# Designing a minibinder for a DUF3558 protein

The target is the DUF3558 domain-containing protein from Nocardia abscessus.

Target sequence: MLPLQFPFHPPRPPGAHESGGSPATTTTQAAAGTSAALFDPCTGIPENALTSAGLDPASKQVGVGGVKQPGWEICGWKGADFTLGVFSNTSSVAEFERKPGNVDFQDVTIAGRPGRQFRVDDAAKDQMCDVLFPARQGLLQLTLVNKTAGQNPCDRLSSVGEAIVPALPK

Starting binder sequence: QLEIEEEDDDNFTLRAYEFLTDDDDFTLVFIFVEDPDGNTSMYKVAVPRDEDIDKKVKKAIKKIKKELKK

Predicted structure:
């Protein structure tokens, strides 16, 4: 009776996954980190990729505002005049395309990897760019926010992505 | 760190957090939604610096709840 993401992961009985958990956790790989584990960008992106992208590894922030979110693995870093967020979850490109505020979708290729670029139609439209990469475990997303208007955020995200995207799982 | 948590009649949980940016023009807020079955989703709201973040985020939450009831 579990959520729609189950096409990717085995369902859990209601309440059984956290309750007492000795016998029901016996699926051979339930806790091995294969089916429930998302790529963690905070540990999975090497520092040399970050510095090659112009990011400061010491600026790392886990989650959003330092807060982890259930169903997500999230990390952020700052460069000199921009911020990059990397998001890992089990969503889909189609889900993002259905959200009313997401606009200007187009196919892109970054570091040889096909992705789906879009903008958010609000105050950040000229300073923020997003790219979605379908992955075996779900969806990987890069969000780049420029400090000020001026440089095209999607051009910068493509350039930053040349260093970051190779560290992302397929 | 700022957190706004709401539950409505359909038992959706919405949590809003400011994203770490150095932007001079807006505050970027992420709104994470969890339904009763544990499904998650995420929305972004950019609030101009001269506007009330709390009011704009609450307005966005109302719109999201309305969409989720469709």
């Amino acid at each position: 009776m579990l959520p729609l993401q189950f096409p990717f992961h085995p369902p859990r009985p209601p309440g059984a996954h956290e309750s007492g958990g000795s016998p029901a956790t016996t699926t051979t790989q339930a806790a091995a980190g294969t089916s429930a584990a998302l790529f963690d960008p905070c540990t999975g992106i090497p520092e040399n990729a970050l510095t090659s992208a112009g990011l400061d590894p010491a600026s790392k922030q886990v989650g959003v505002g330092g807060v982890k979110q259930p169903g997500w693995e999230i990390c952020g870093w700052k460069g000199a005049d921009f911020t990059l967020g990397v998001f890992s979850n089990t969503s889909s490109v189609a889900e993002f395309e259905r959200k009313p505020g997401n606009v200007d979708f187009q196919d892109v290729t970054i570091a040889g990897r096909p992705g789906r670029q879009f903008r958010v139609d609000d105050a950040a439209k000229d300073q923020m760019c997003d790219v979605l990469f379908p992955a075996r475990q779900g969806l990987l997303q890069l969000t780049l926010v420029n400090k000020t208007a001026g440089q095209n955020p999607c051009d910068r995200l493509s350039s930053v992505g040349e260093a970051i995207v190779p560290a992302l799982p397929k | 760190q700022l957190e706004i948590e709401e539950e409505d009649d359909d038992n959706f949980t919405l949590r809003a957090y400011e994203f770490l940016t150095d932007d001079d023009d807006f505050t970027l807020v992420f709104i994470f939604v969890e339904d009763p079955d544990g499904n998650t989703s995420m929305y972004k709201v950019a609030v101009p610096r001269d506007e009330d973040i709390d009011k704009k985020v609450k307005k966005a939450i109302k719109k999201i709840k309305k969409e989720l009831k469709k």

All structures and binding effects described here are computed, not measured.

## The helix and sheet

Problem 1. Determine whether predicted binding rises after mutating the binder's aspartate 37 to glutamate and glutamate 67 to isoleucine. Asp37 has no steady contact; Glu67 touches target Pro100.

Solution. No, it is predicted to stay flat, so the starting design remains the parent sequence. Glu37 stays free and Ile67 still touches target Pro100, suggesting that this contact needs no charge.

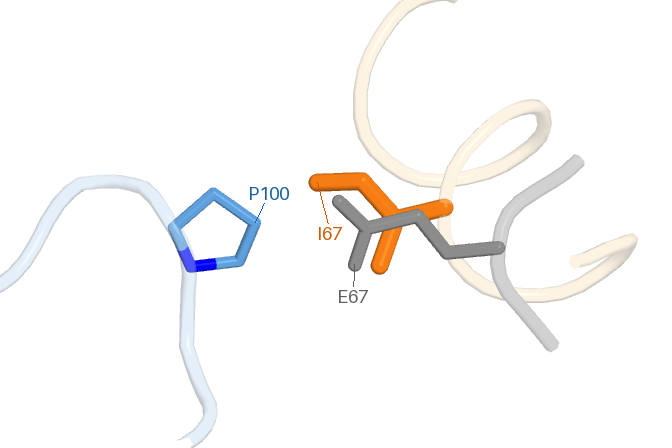
Glutamate 67 to isoleucine beside target Pro100, with the old side chain gray, the new orange and the target blue. Each close-up shows one of several predicted models, with close polar atoms joined by dashes; the text goes by what most predictions agree on, which may be fewer bonds.

Problem 2. How would tyrosine 17 to alanine and aspartate 22 to serine change engagement? Tyr17 touches target Val64, Val67 and Gln69; Asp22 meets target Lys147 and salt-bridges Lys78.

Solution. Modelled engagement is unchanged, and neither mutation is kept. Ala17 retains only target Val64 and Ser22 grazes Lys78, so the ring and salt bridge seem dispensable.

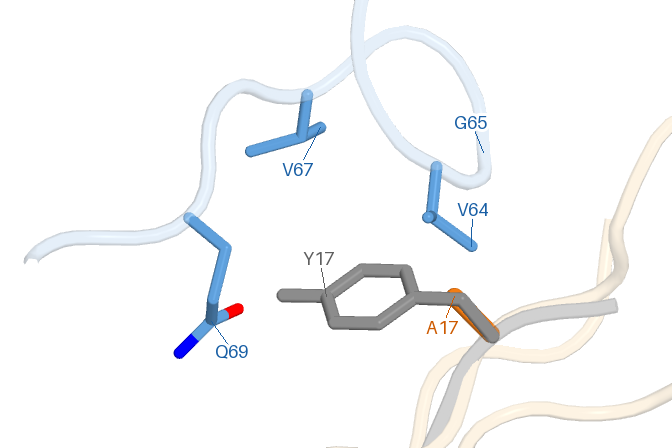
Tyrosine 17 to alanine beside target Val64, Val67 and Gln69.

Problem 3. Would glutamate 18 to tyrosine and asparagine 39 to tyrosine disrupt binding? Glu18 shares a backbone hydrogen bond with target Gly65; Asn39 lacks a steady partner.

Solution. No, predicted binding looks undisturbed; the parent sequence stands. The binder shifts, and Tyr39 hydrogen-bonds to target Ser91 and Glu95, perhaps offsetting the lost Gly65 bond.

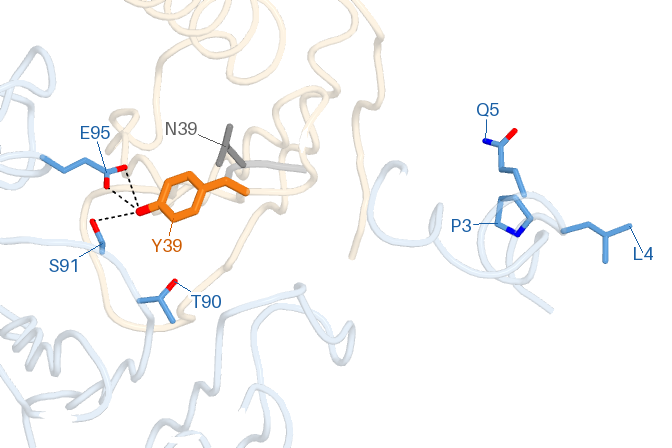
Asparagine 39 to tyrosine beside target Ser91 and Glu95.

Problem 4. Does the variant with aspartate 37 to methionine and alanine 46 to tyrosine bind more tightly? Asp37 is free; Ala46 touches target Ala123 and Ala124, its backbone bonding to Asp122.

Solution. No; computed binding is weaker, and the pair is dropped. Met37 stays free. Tyr46 hydrogen-bonds to target Gln127 but loses Asp122, and its bulk may displace binder Phe26, which leaves target Ala124 and Gln127.

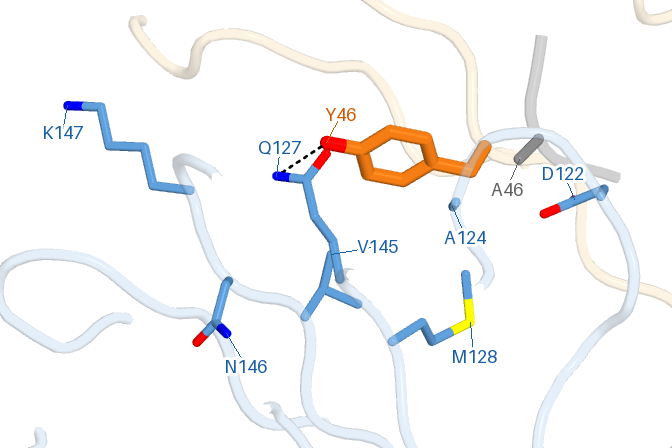
Alanine 46 to tyrosine beside target Asp122, Ala124 and Gln127.

## The acidic loop and neighboring strands

Problem 5. Determine whether binding rises after aspartate 23 to serine and phenylalanine 32 to asparagine. Asp23 hydrogen-bonds to target Gln127; Phe32 lies against target Val64, Gln69, Trp72 and Ile74.

Solution. No, the prediction stays flat; neither is retained. In a shifted pose, Ser23 only brushes the target and Asn32 hydrogen-bonds to target Gln69. A new salt bridge from binder Asp24 to target Lys147 may compensate for lost packing.

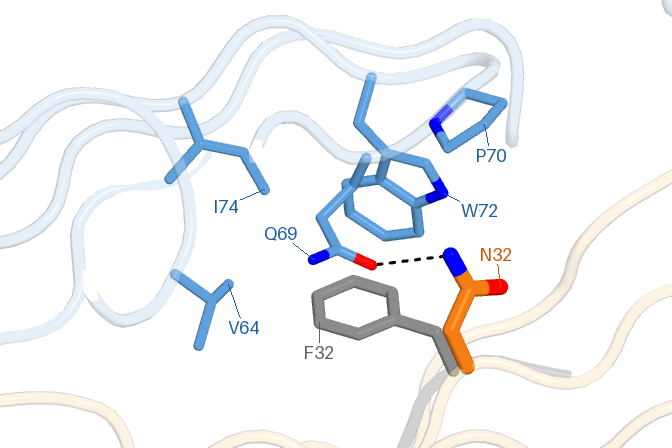
Phenylalanine 32 to asparagine beside target Val64, Gln69, Trp72 and Ile74.

Problem 6. How would leucine 28 to tryptophan and threonine 40 to leucine change engagement? Leu28 touches target Met128; Thr40 hydrogen-bonds to target Trp72.

Solution. Predicted engagement is unchanged, as is the parent sequence. Trp28 adds target Ala124 and Val145, and Leu40 covers target Gln69, Pro70 and Trp72. The binder shifts and its Phe26 and Ala46 lose packing, possibly cancelling these gains.

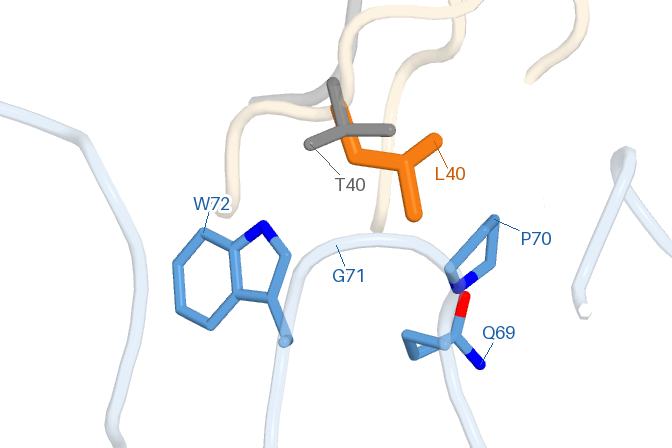
Threonine 40 to leucine beside target Gln69, Pro70 and Trp72.

Problem 7. Would leucine 20 to proline and methionine 42 to phenylalanine disrupt binding? Leu20 touches target Gln61 and Lys78; Met42 rests against target Trp72 and Phe87.

Solution. Yes, modelled binding is severely disrupted, and both are discarded. The binder moves, Pro20 makes only glancing contact, and Phe42 trades target Phe87 for Phe96. A rigid ring may fit less well than flexible methionine, though this round cannot separate the mutations.

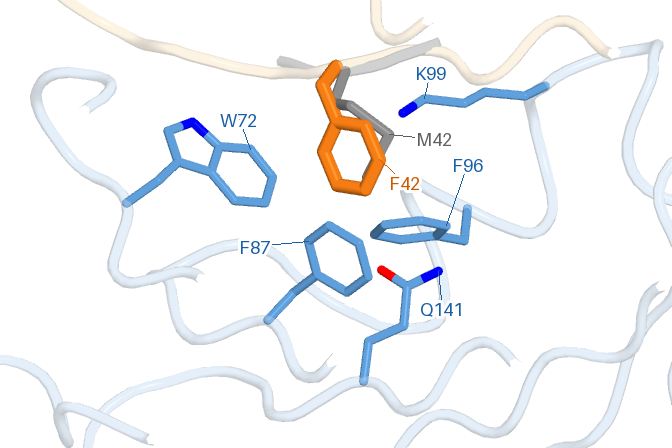
Methionine 42 to phenylalanine beside target Trp72, Phe87 and Phe96.

Problem 8. Does the variant with aspartate 24 to valine and phenylalanine 26 to tyrosine bind more tightly? Asp24 pairs backbones with target Lys147; Phe26 touches target Ala124, Gln127 and Val145.

Solution. No; predicted binding is weaker, so the parent sequence stays. The pose shifts, Val24 touches target Lys147 without the backbone bond, and Tyr26 loses target Val145. Either loss could loosen the loop's hold.

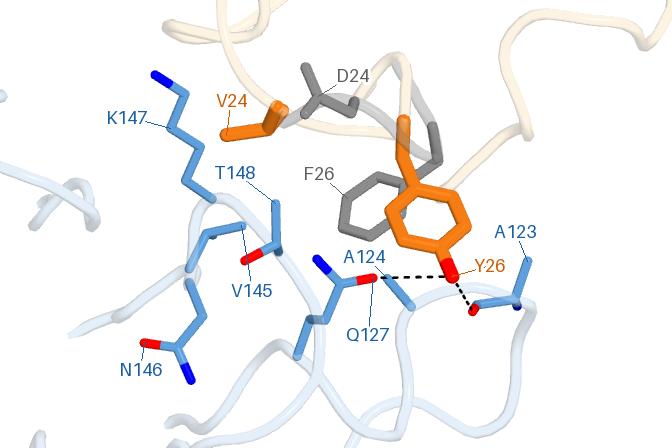
Phenylalanine 26 to tyrosine and aspartate 24 to valine beside target Gln127, Val145 and Lys147.

Problem 9. Determine whether binding rises after aspartate 24 to glutamate and alanine 46 to proline. The original backbones hydrogen-bond to target Lys147 and Asp122, respectively.

Solution. No, computed binding stays level; neither is kept. Despite a shift, Glu24 preserves its bond and adds target Thr148. Pro46, lacking an amide hydrogen, loses its bond, but nonpolar contact with target Val120 and Ala124 may compensate.

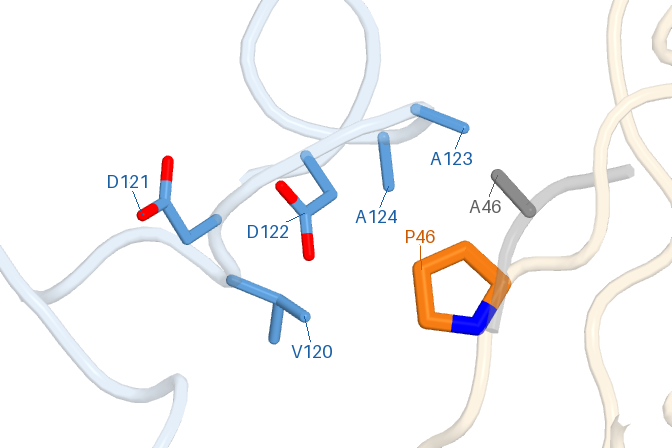
Alanine 46 to proline beside target Val120, Asp122 and Ala124.

Problem 10. How would tyrosine 17 to methionine and methionine 42 to phenylalanine change engagement? Tyr17 covers target Val64, Val67 and Gln69; Met42 meets target Trp72 and Phe87.

Solution. They weaken predicted engagement and are dropped. Both positions keep their partners and Phe42 adds target Phe96, while binder Asp22 loses its salt bridge. Phe42 also featured in round 7, making its bulk a likely but unproven cause.

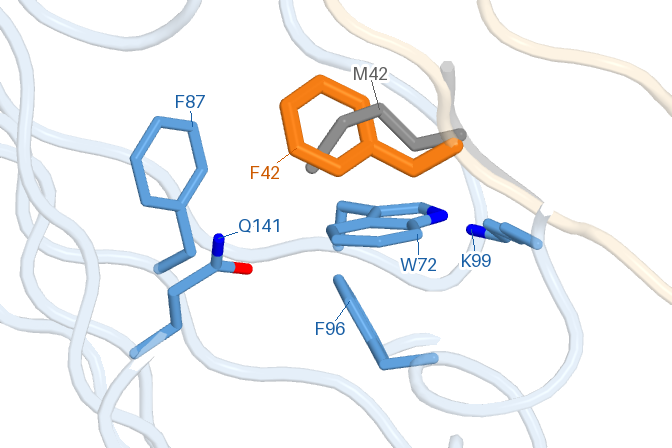
Methionine 42 to phenylalanine among target Trp72, Phe87, Phe96 and Lys99.

Problem 11. Would aspartate 23 to asparagine and threonine 40 to valine disrupt binding? The original residues hydrogen-bond to target Gln127 and Trp72, respectively.

Solution. No, they enhance predicted binding, and this variant becomes the parent sequence. Asn23 bonds to the backbone of target Asn146, and binder Asp24 gains a salt bridge to target Lys147. Val40 nestles against target Pro70 and Trp72, its backbone bonding to the latter. A better-seated loop, compact nonpolar packing or both may contribute.

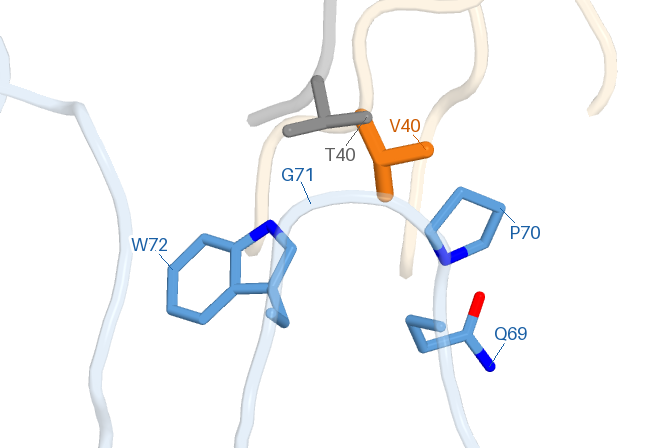
Threonine 40 to valine beside target Pro70 and Trp72.

Problem 12. Does the variant with leucine 20 to aspartate and phenylalanine 30 to asparagine bind more tightly than the new parent sequence? Leu20 touches target Gln61 and Lys78; Phe30 touches target Val64 and Phe87.

Solution. Yes, it is predicted to bind more tightly and becomes the parent sequence. Asp20 hydrogen-bonds to target Gln61 and salt-bridges Lys78, while Asn30 keeps only target Val64. A carboxylate plausibly suits that polar patch, but either mutation could be responsible.

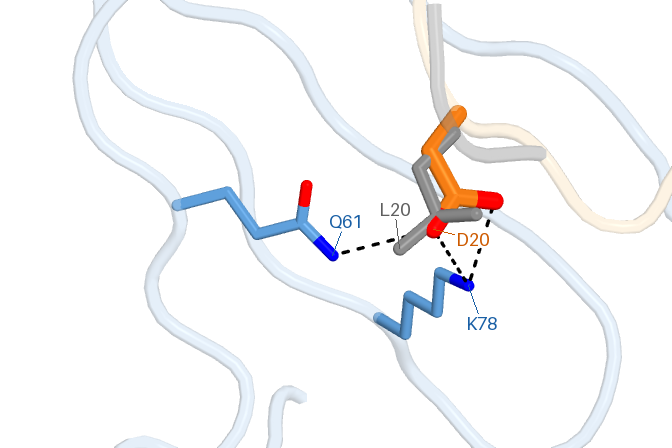
Leucine 20 to aspartate beside target Gln61 and Lys78.

## The rim of the interface

Problem 13. Determine whether binding rises after leucine 2 to valine and glutamate 67 to aspartate. Leu2 has no steady partner; Glu67 now only brushes target Pro100.

Solution. No, modelled binding stays flat; neither is retained. Val2 stays free and Asp67 rests on target Pro100, a contact that apparently contributes little.

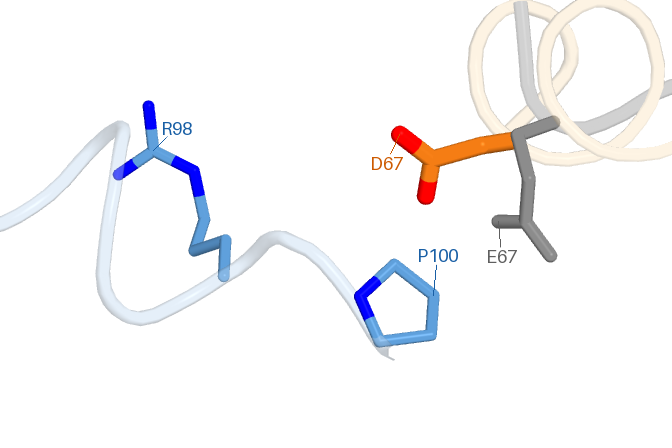
Glutamate 67 to aspartate beside target Arg98 and Pro100.

Problem 14. How would aspartate 20 to proline and glutamate 67 to phenylalanine change engagement? Asp20 bonds to target Gln61 and Lys78; Glu67 grazes target Pro100.

Solution. Computed engagement is unchanged, and the parent sequence stands. Pro20 touches target Gln61 and Gly65; Phe67 touches target Arg98 and Pro100. Either Asp20's salt bridge matters little or new packing replaces it. Tolerance of proline here further implicates binder Phe42 in round 7.

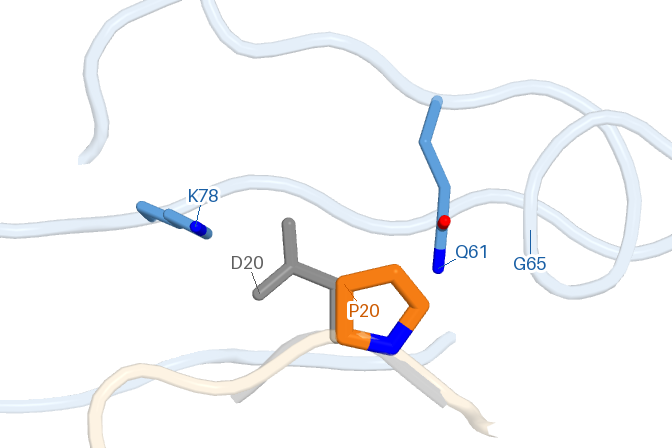
Aspartate 20 to proline beside target Gln61, Gly65 and Lys78.

## The face of the sheet

Problem 15. Would phenylalanine 32 to tyrosine and alanine 46 to serine disrupt binding? Phe32 contacts target Val64, Gln69, Trp72 and Ile74; Ala46 contacts target Asp122, Ala123 and Ala124.

Solution. Yes, predicted binding is disrupted, and both are discarded. Tyr32 keeps the same partners. Ser46 bonds to the target backbone at Asp121, Ala123 and Ala124, but the bonds to target Asp122 and Gly65 disappear. Burying the added hydroxyls may cost more than the new bonds repay.

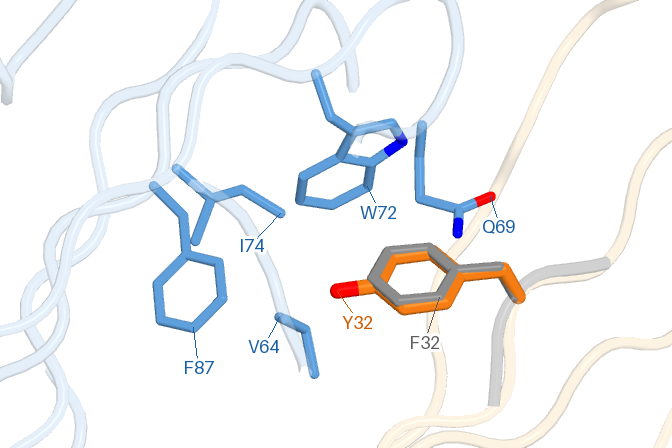
Phenylalanine 32 to tyrosine beside target Val64, Gln69, Trp72 and Ile74.

Problem 16. Does the variant with leucine 28 to phenylalanine and valine 45 to leucine bind more tightly? Leu28 touches target Met128; Val45 skims target Asp122.

Solution. No, modelled binding is essentially unchanged; neither is kept. Leu45 remains peripheral. Phe28 adds target Ala124 and Val145 while binder Phe26 loses Val145, suggesting that packing is merely redistributed.

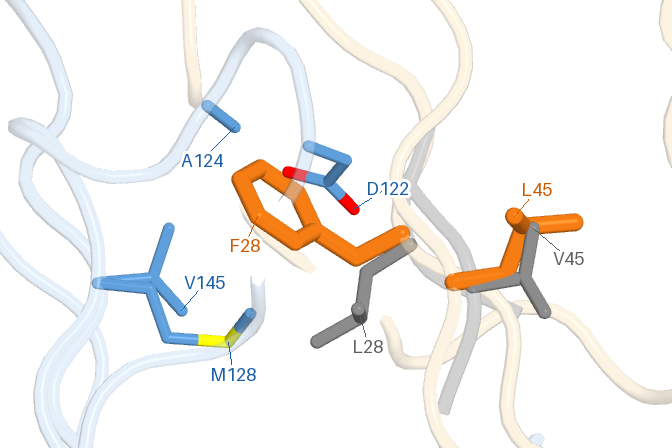
Leucine 28 to phenylalanine and valine 45 to leucine beside target Asp122, Ala124, Met128 and Val145.

## The whole interface

The best design carries Asn23 and Val40 from round 11 and Asp20 and Asn30 from round 12. It has a confidently modelled interface and is predicted to bind far better than the starting design.

Final sequence: QLEIEEEDDDNFTLRAYEFDTDNDDFTLVNIFVEDPDGNVSMYKVAVPRDEDIDKKVKKAIKKIKKELKK

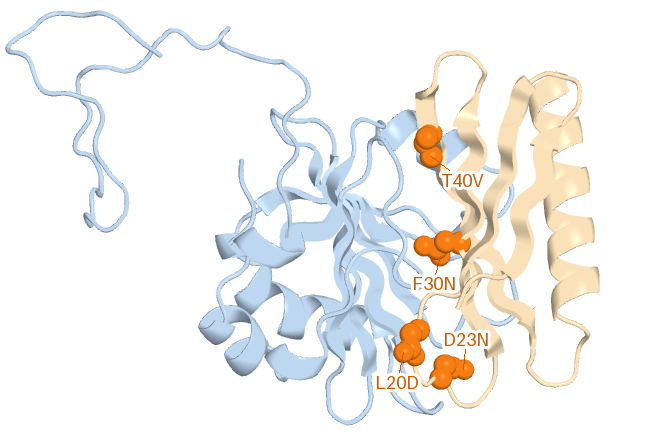
The final complex, with the target pale blue, the binder pale orange and the mutated side chains as orange spheres.

The predictions favor a nonpolar binder sheet: Val40 and flexible Met42 around target Trp72, Phe26 against target Val145, and small Ala46 beside target Ala123 and Ala124. Binder Phe19 near target Val64 and binder Lys44, salt-bridged to target Asp130, also line the interface but are untested. Alongside the sheet, they favor a polar loop, with Asp20, Asn23 and Asp24 facing target Lys78, Asn146 and Lys147, respectively. Binder position 30 needs no ring, and positions 17, 28 and 67 appear tolerant.

Because every mutation is paired, individual effects remain inferences. With that caution, the predictions favor avoiding phenylalanine at binder position 42, valine at 24, and hydroxyl-bearing replacements at 26, 32 and 46.